# Substitutions in a nanobody against ribonuclease VapC

The surface this nanobody covers on ribonuclease VapC, from Pseudomonadota, is made of helical segments and adjoining loops. Leucines, a valine, a phenylalanine and a tyrosine give it a nonpolar patch, with acidic and basic side chains alongside.

Target sequence: MRFMLDTNICIHLIQRQPPDLLACFDSLKVGEAVMSVVTLAELRHGVERDTAVRDRADMALVRLLEYLPALPFGEAQAHRYGVLAAAVKDRRRDALDRLIAAHALSLDLTLVTNNEADFAGYPGLRVENWLTDHTRRTGPG

Starting nanobody (VHH): QLQLVESGGGLVQAGGSMRLSCAASRNIDFYIMGWHRQAPGKQRELVAKISVTRPDYADSVKGRFTISRDNTKNTVYLQMNSLKVEDTAVYYCAAERVLGEDTYWGQGTQVTVSS

Modelled complex:
């Protein structure tokens, strides 16, 4: 395991856009990129929210999870959440983003996002943006 | 581009077995891998495909053929048992990109089943 993808990145993968993001996966092994169960909860909410396309959205999520497993959130992650929340006291920070950041940090994973500002200042957290990183045309590295 | 090279084809008697291999030029982890075949004068048809570990088979080959993949070797296999004359065809390896719309094809390997 190397990378934890945030919820917005997973949505881009379900939508199969943009091509530069998709190309980053050409060099990855299955199991190197994962998601938090917190991300899965957000994706499940998105599936249930639009009943007109629910079945198609569910099938797309099931397919994504085959390649990008969702990891459980336990006590080790809860500990890191407390550390991050204490270290960055900006009350505008999203709690779900902080849970995902704590999850990545607890597993020594690099967090992948399209909005680095949402994760700025969390101690020890490595963050990459694969939507603006031109070096990703040949894969992560 | 992803390049696919099939091997293992040839002549086999009806009731016999044969194993095809497909070597990929790079990582296949994020590809649905498959085998198709084309008999003379017929359209190319799906034989088998496999995602991460979940195979799917054409009805005509269920119980006789087994698809498998080894992602550490970038290789896909088709084990063909209880071969019939009707299985005579050129067999093509295919790679369908999961995170995209591209499909890549090998050049094919001939399988000939004699009675």
């Amino acid at each position: 395991m190397r990378f934890m993808l945030d919820t917005n990145i997973c949505i881009h993968l379900i939508q199969r856009q943009p091509p530069d993001l998709l190309a980053c996966f050409d060099s990855l092994k299955v199991g190197e990129a994962v998601m938090s169960v917190v991300t899965l909860a957000e994706l499940r909410h998105g599936v249930e929210r639009d009943t007109a396309v629910r079945d198609r959205a569910d099938m797309a999520l099931v397919r994504l999870l085959e390649y990008l497993p969702a990891l459980p959130f336990g006590e080790a992650q809860a500990h890191r959440y407390g550390v991050l929340a204490a270290a960055v006291k900006d009350r505008r920070r999203d709690a779900l983003d902080r849970l995902i950041a704590a999850h990545a940090l607890s597993l020594d994973l690099t967090l992948v996002t399209n909005n680095e500002a949402d994760f700025a200042g969390y101690p020890g957290l490595r963050v990459e943006n694969w939507l603006t990183d031109h070096t990703r045309r040949t894969g992560p590295g | 581009q992803l390049q696919l090279v099939e091997s293992g084809g040839g002549l086999v008697q009806a009731g016999g077995s044969m194993r095809l291999s497909c070597a990929a030029s790079r990582n296949i982890d994020f590809y649905i891998m498959g085998w198709h075949r084309q008999a003379p004068g017929k359209q190319r048809e799906l034989v088998a495909k496999i995602s991460v570990t979940r195979p799917d088979y054409a009805d005509s080959v269920k119980g006789r053929f087994t698809i498998s993949r080894d992602n550490t070797k970038n290789t896909v296999y088709l084990q063909m048992n209880s071969l019939k004359v009707e299985d005579t065809a050129v067999y093509y390896c295919a790679a369908e990109r999961v995170l995209g719309e591209d499909t890549y094809w090998g050049q094919g390997t001939q399988v000939t089943v004699s009675s």

All structures and binding changes here come from a computational model that assesses predicted interfaces, so none is measured. Numbering is sequential along each chain and follows no antibody scheme.

In the starting design, CDR1 lies against the target's L28–V30 loop, CDR2 meets target E66 and Y67, and CDR3 reaches target L13, F25, D26 and Y67. Each variant is compared with its parent, the best design so far.

## R97K

Replacing R97 in CDR3 with lysine is predicted to weaken binding greatly. The arginine forms a salt bridge with target D26, whereas the variant cannot be placed reliably on the target. Lysine keeps the charge, so arginine's longer reach and broad hydrogen-bonding tip may be what matters. The parent keeps R97.

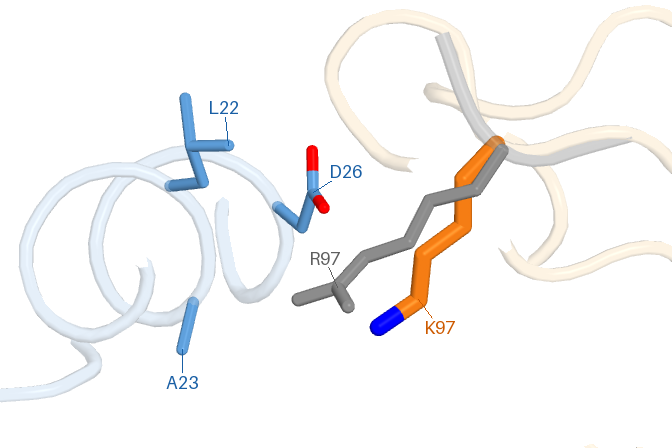
R97K beside target L22, A23 and D26, with the old side chain in gray, the new one in orange and target residues in blue. The close-ups each come from a single predicted structure, whose polar contacts are dashed; the description keeps to bonds found in a majority of the models.

## L99R

Predicted binding is much weaker with L99R, also in CDR3. The leucine rests against target L13 and F25, and the arginine variant has no dependable bound model. A likely reason is the cost of pushing a charge against nonpolar side chains. The substitution is dropped.

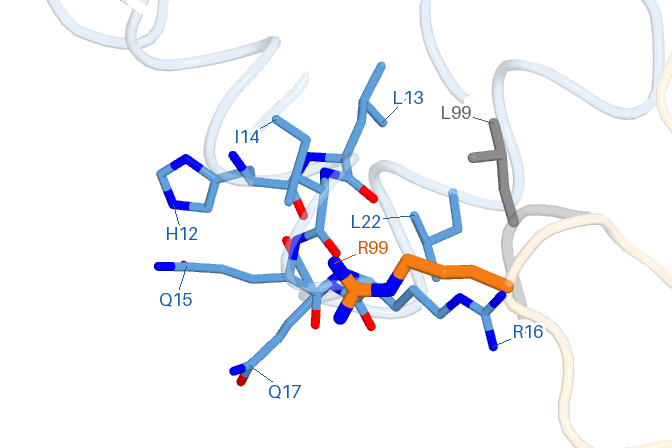
L99R, with the variant laid onto the parent's pose, near target residues including L13, R16 and L22.

## F30L

In CDR1, F30L sharply weakens predicted binding. The phenylalanine touches target F25, L28, V30, Y67 and L68, spanning separate stretches of the chain. With leucine, the binding arrangement is too uncertain to describe. It is still hydrophobic, but probably too small to fill the ring's space, and F30 stays.

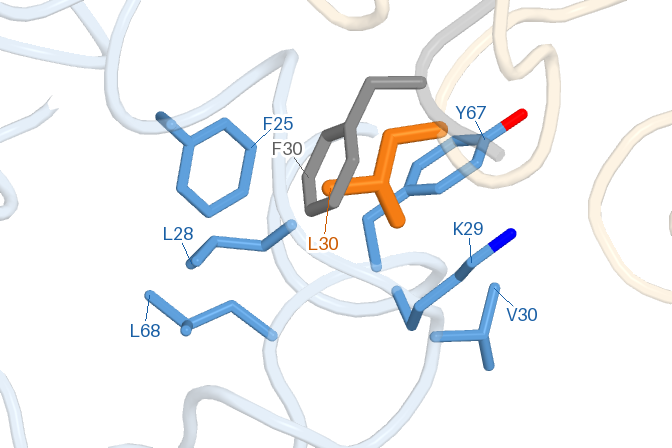
F30L among target F25, L28, K29, V30, Y67 and L68.

## L99F

Phenylalanine at CDR3 position 99 is predicted to strengthen binding greatly. It keeps leucine's contacts with target L13 and F25 and extends to L64 and L68. Nearby, binder F30 gives up target L68 and picks up K29. The larger ring seems to cover this nonpolar surface more completely, and L99F is carried forward.

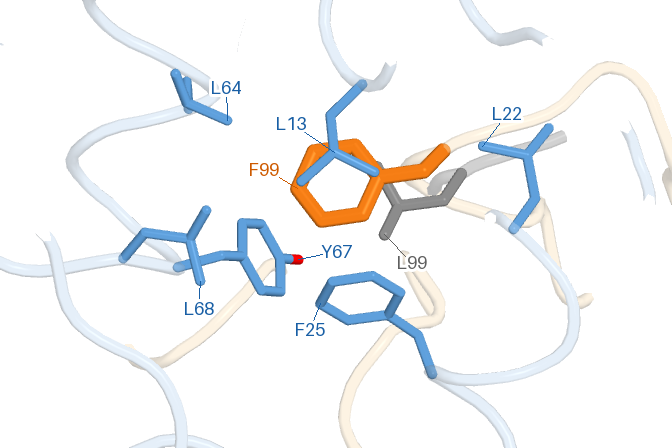
L99F with target L13, L22, F25, L64, Y67 and L68.

## I32V and S51E

Together, I32V in CDR1 and S51E in CDR2 give stronger predicted binding. S51 hydrogen-bonds to target E66. E51 instead forms a salt bridge with target R63 and both packs against and hydrogen-bonds to Y67, though it sits near the like charge of E66. Binder I32 only grazes target R63 and Y67, and V32 grazes R63 alone.

Elsewhere, binder Y31 gains contact with target D26, and binder R97 with target L22. Binder N27 loses a hydrogen bond to the target D26 backbone, while binder V52 and F99 lose packing against target E66 and F25, respectively. The new salt bridge is a plausible contributor, but neither substitution is tested alone. Both enter the parent.

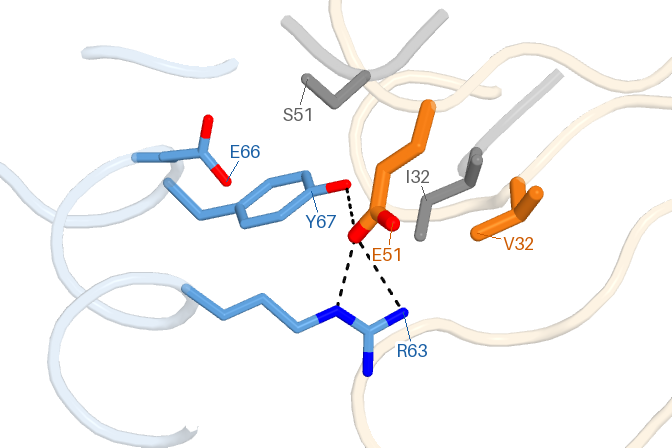
S51E and I32V beside target R63, E66 and Y67.

## G100S

G100S in CDR3 is predicted to weaken binding. Glycine and serine both just brush target R16 and L22, so the direct contacts explain little. The losses lie elsewhere: binder F30 leaves target K29, binder Y31 stops packing against target D26, and binder R97 loses its hydrogen bond to the target L22 backbone. Glycine may allow a loop shape that serine disturbs, and it is retained.

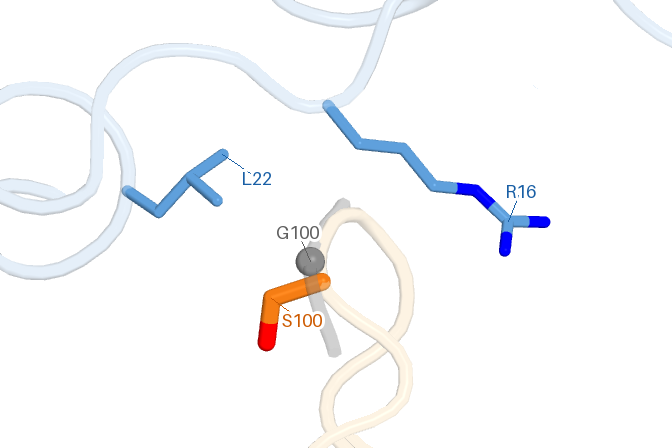
G100S near target R16 and L22.

## R97N

Asparagine at CDR3 position 97 makes predicted binding weaker. In this parent, R97 pairs with target D26, lies against L22 and hydrogen-bonds to the L22 backbone. The short, neutral N97 hardly reaches target R16 and D26, and new packing by binder F99 against target L22 and F25 apparently does not compensate. Taken with R97K, this suggests that the site suits arginine's combination of charge and shape. R97 remains.

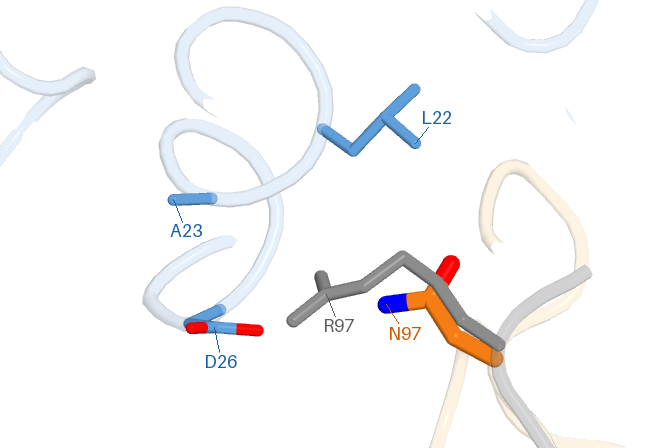
R97N beside target L22, A23 and D26.

## E101D

Predicted binding is about the same with E101D in CDR3. The glutamate makes only glancing contact with target R16, whereas aspartate forms a salt bridge with it. Meanwhile, binder R97 loses its packing against target L22. These changes may cancel, or the ion pair may be worth little in competition with water. The parent keeps E101.

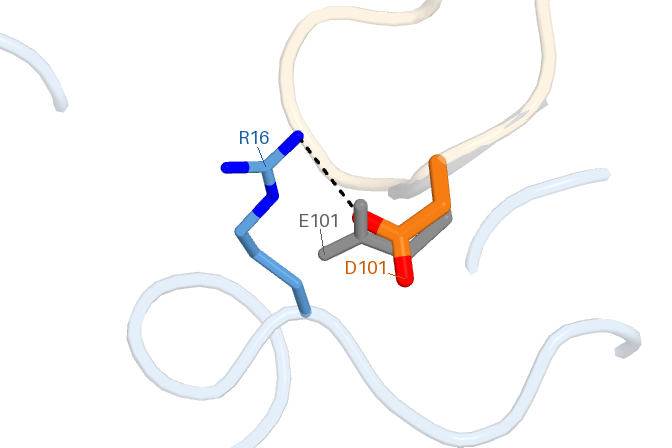
E101D next to target R16.

## R54H

R54H in CDR2 leaves predicted binding essentially unchanged. A salt bridge with target E66 becomes a hydrogen bond, and binder E51 no longer sits close to that same acidic residue. Reduced repulsion could offset the lost ion pair. The substitution is not carried forward.

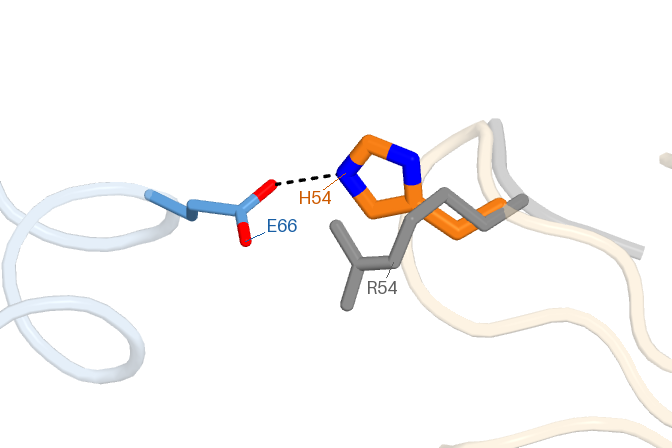
R54H next to target E66.

## F99L

Returning CDR3 position 99 to leucine is predicted to weaken binding. Here F99 contacts target L13, L64 and Y67. Leucine touches L13, L22 and F25, giving up the helix that carries L64 and Y67. Binder F30 and R97 also lose packing against target K29 and L22, respectively. As with L99F, the larger ring appears to fit better, and it stays.

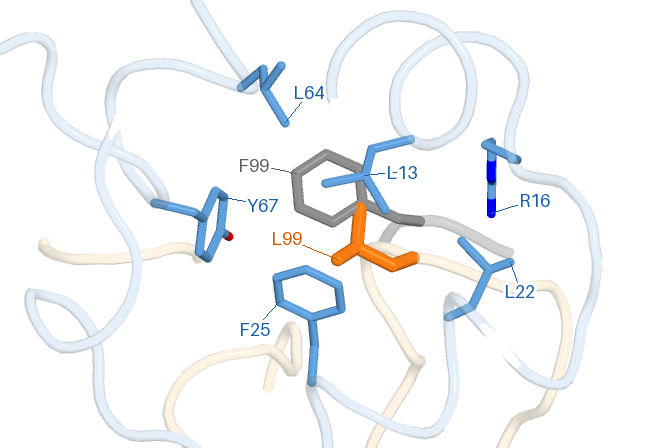
F99L among target L13, R16, L22, F25, L64 and Y67.

## R26H

With R26H in CDR1, predicted binding holds about level. Binder R26 rests against target D26, which histidine only skims, while binder V52 regains contact with target E66. This arginine's contact seems to contribute little, in contrast to that of binder R97 with the same aspartate. The parent is unchanged.

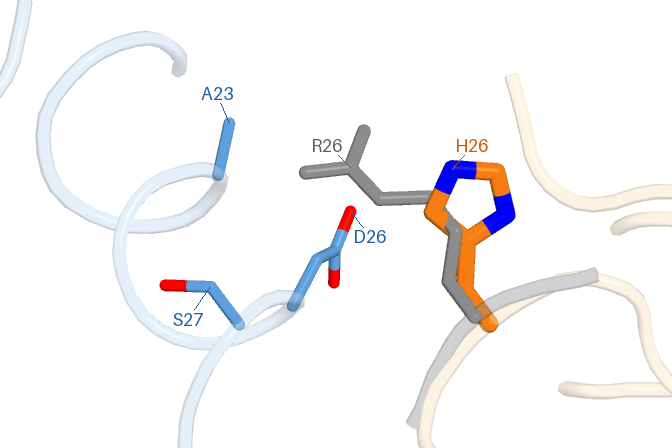
Binder R26H near target A23, D26 and S27.

## R26N and V98M

Combining R26N in CDR1 with V98M in CDR3 makes predicted binding far weaker. Binder N26 keeps only marginal contact with target D26. V98 lies against target Y67, and M98 reaches R63 as well. Other contacts shift both ways: binder N27, V52 and F99 gain some, while binder Y31 and R97 lose packing against target D26 and L22, respectively.

Since R26H loosens the same contact without a predicted cost, the longer methionine may be disturbing CDR3. Asparagine is not histidine, however, so the cause remains unresolved. Neither substitution is kept.

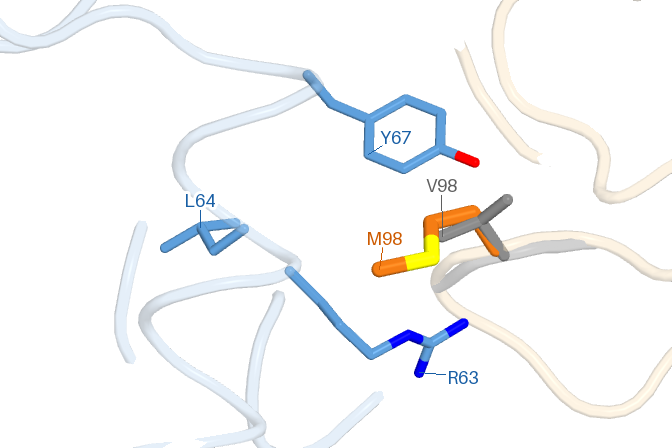
V98M beside target R63, L64 and Y67.

## V52M

V52M in CDR2 is predicted to strengthen binding. In the parent, valine packs against target Y67, while methionine covers both E66 and Y67. Its long, flexible side chain probably lies better along this helix, enough to outweigh the contact lost between binder F30 and target K29. This variant becomes the parent.

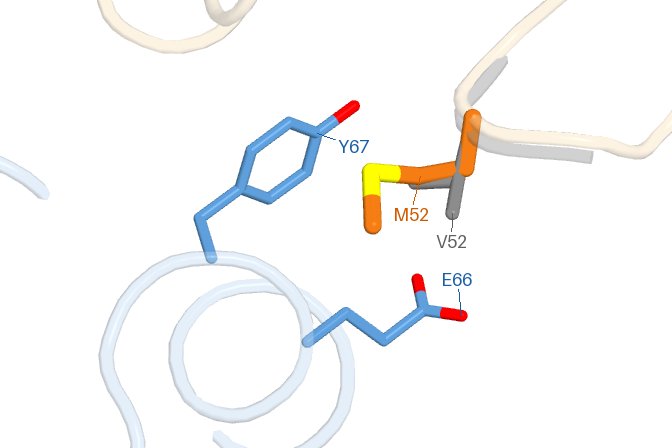
V52M against target E66 and Y67.

## D29S and G100A

Predicted binding is weaker when D29S in CDR1 is paired with G100A in CDR3. Binder D29 packs against target K29 and V30, forming a salt bridge with the lysine and a hydrogen bond to the valine's backbone. Serine, shorter and uncharged, makes only faint contact there. Binder N27 and framework N71 also lose interactions with target K29, although N27 gains some with target D26.

A100, like glycine, scarcely meets target R16 and L22. A looser hold on the target loop could explain the result, but G100S suggests that alanine could carry its own cost. Both substitutions are dropped.

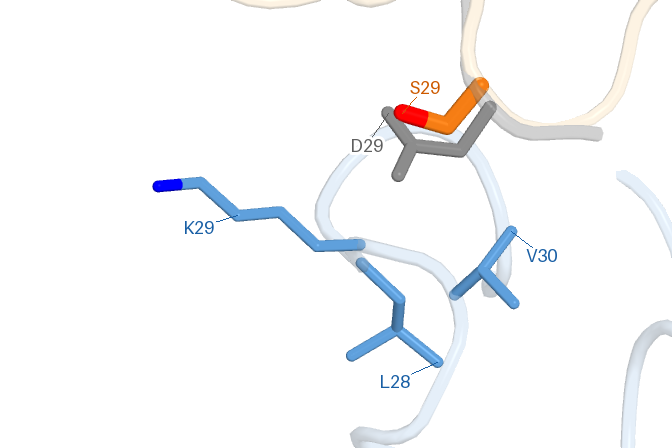
Binder D29S beside target L28, K29 and V30.

## G100S with M52 present

On the parent carrying M52, G100S is again predicted to weaken binding. Either residue only grazes target R16 and L22. This time binder F30 and E51 gain packing against target K29 and Y67, respectively, so the contacts do not account for the outcome. A backbone preference for glycine would fit both serine results, and G100 stays.

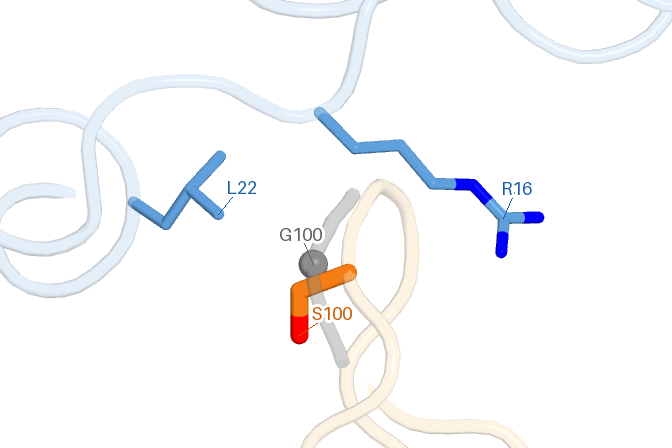
G100S in the M52 parent, near target R16 and L22.

## The resulting design and what VapC asks of a binder

The best design in the series carries I32V, S51E, V52M and L99F. Its predicted binding is much stronger than that of the starting design, and its interface is modelled with confidence.

Final sequence: QLQLVESGGGLVQAGGSMRLSCAASRNIDFYVMGWHRQAPGKQRELVAKIEMTRPDYADSVKGRFTISRDNTKNTVYLQMNSLKVEDTAVYYCAAERVFGEDTYWGQGTQVTVSS

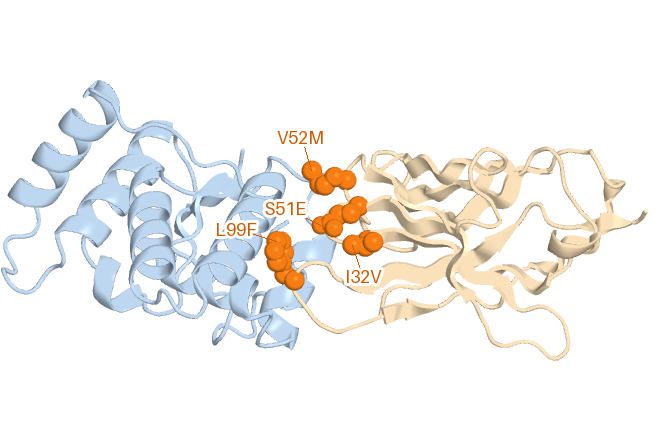
The whole final complex, with the target in pale blue, the binder in pale orange and the side chains that differ from the start as orange spheres.

The predictions favor aromatic rings on the nonpolar patch: binder F30 against target F25, L28, V30 and Y67, and binder F99 against target L13, L64 and Y67. At binder position 52 they prefer methionine to valine for covering target E66 and Y67.

Around that patch, they favor arginine at binder position 97, pairing with target D26, and glycine at 100. Acidic side chains at binder positions 29 and 51 complement target K29 and R63, though the evidence for each comes from paired substitutions. Binder positions 26, 54 and 101 look more forgiving, accepting histidine, histidine and aspartate, respectively.

The predictions argue against leucine in place of either ring, arginine at 99, lysine or asparagine at 97, serine at 100, and the pairs R26N with V98M and D29S with G100A.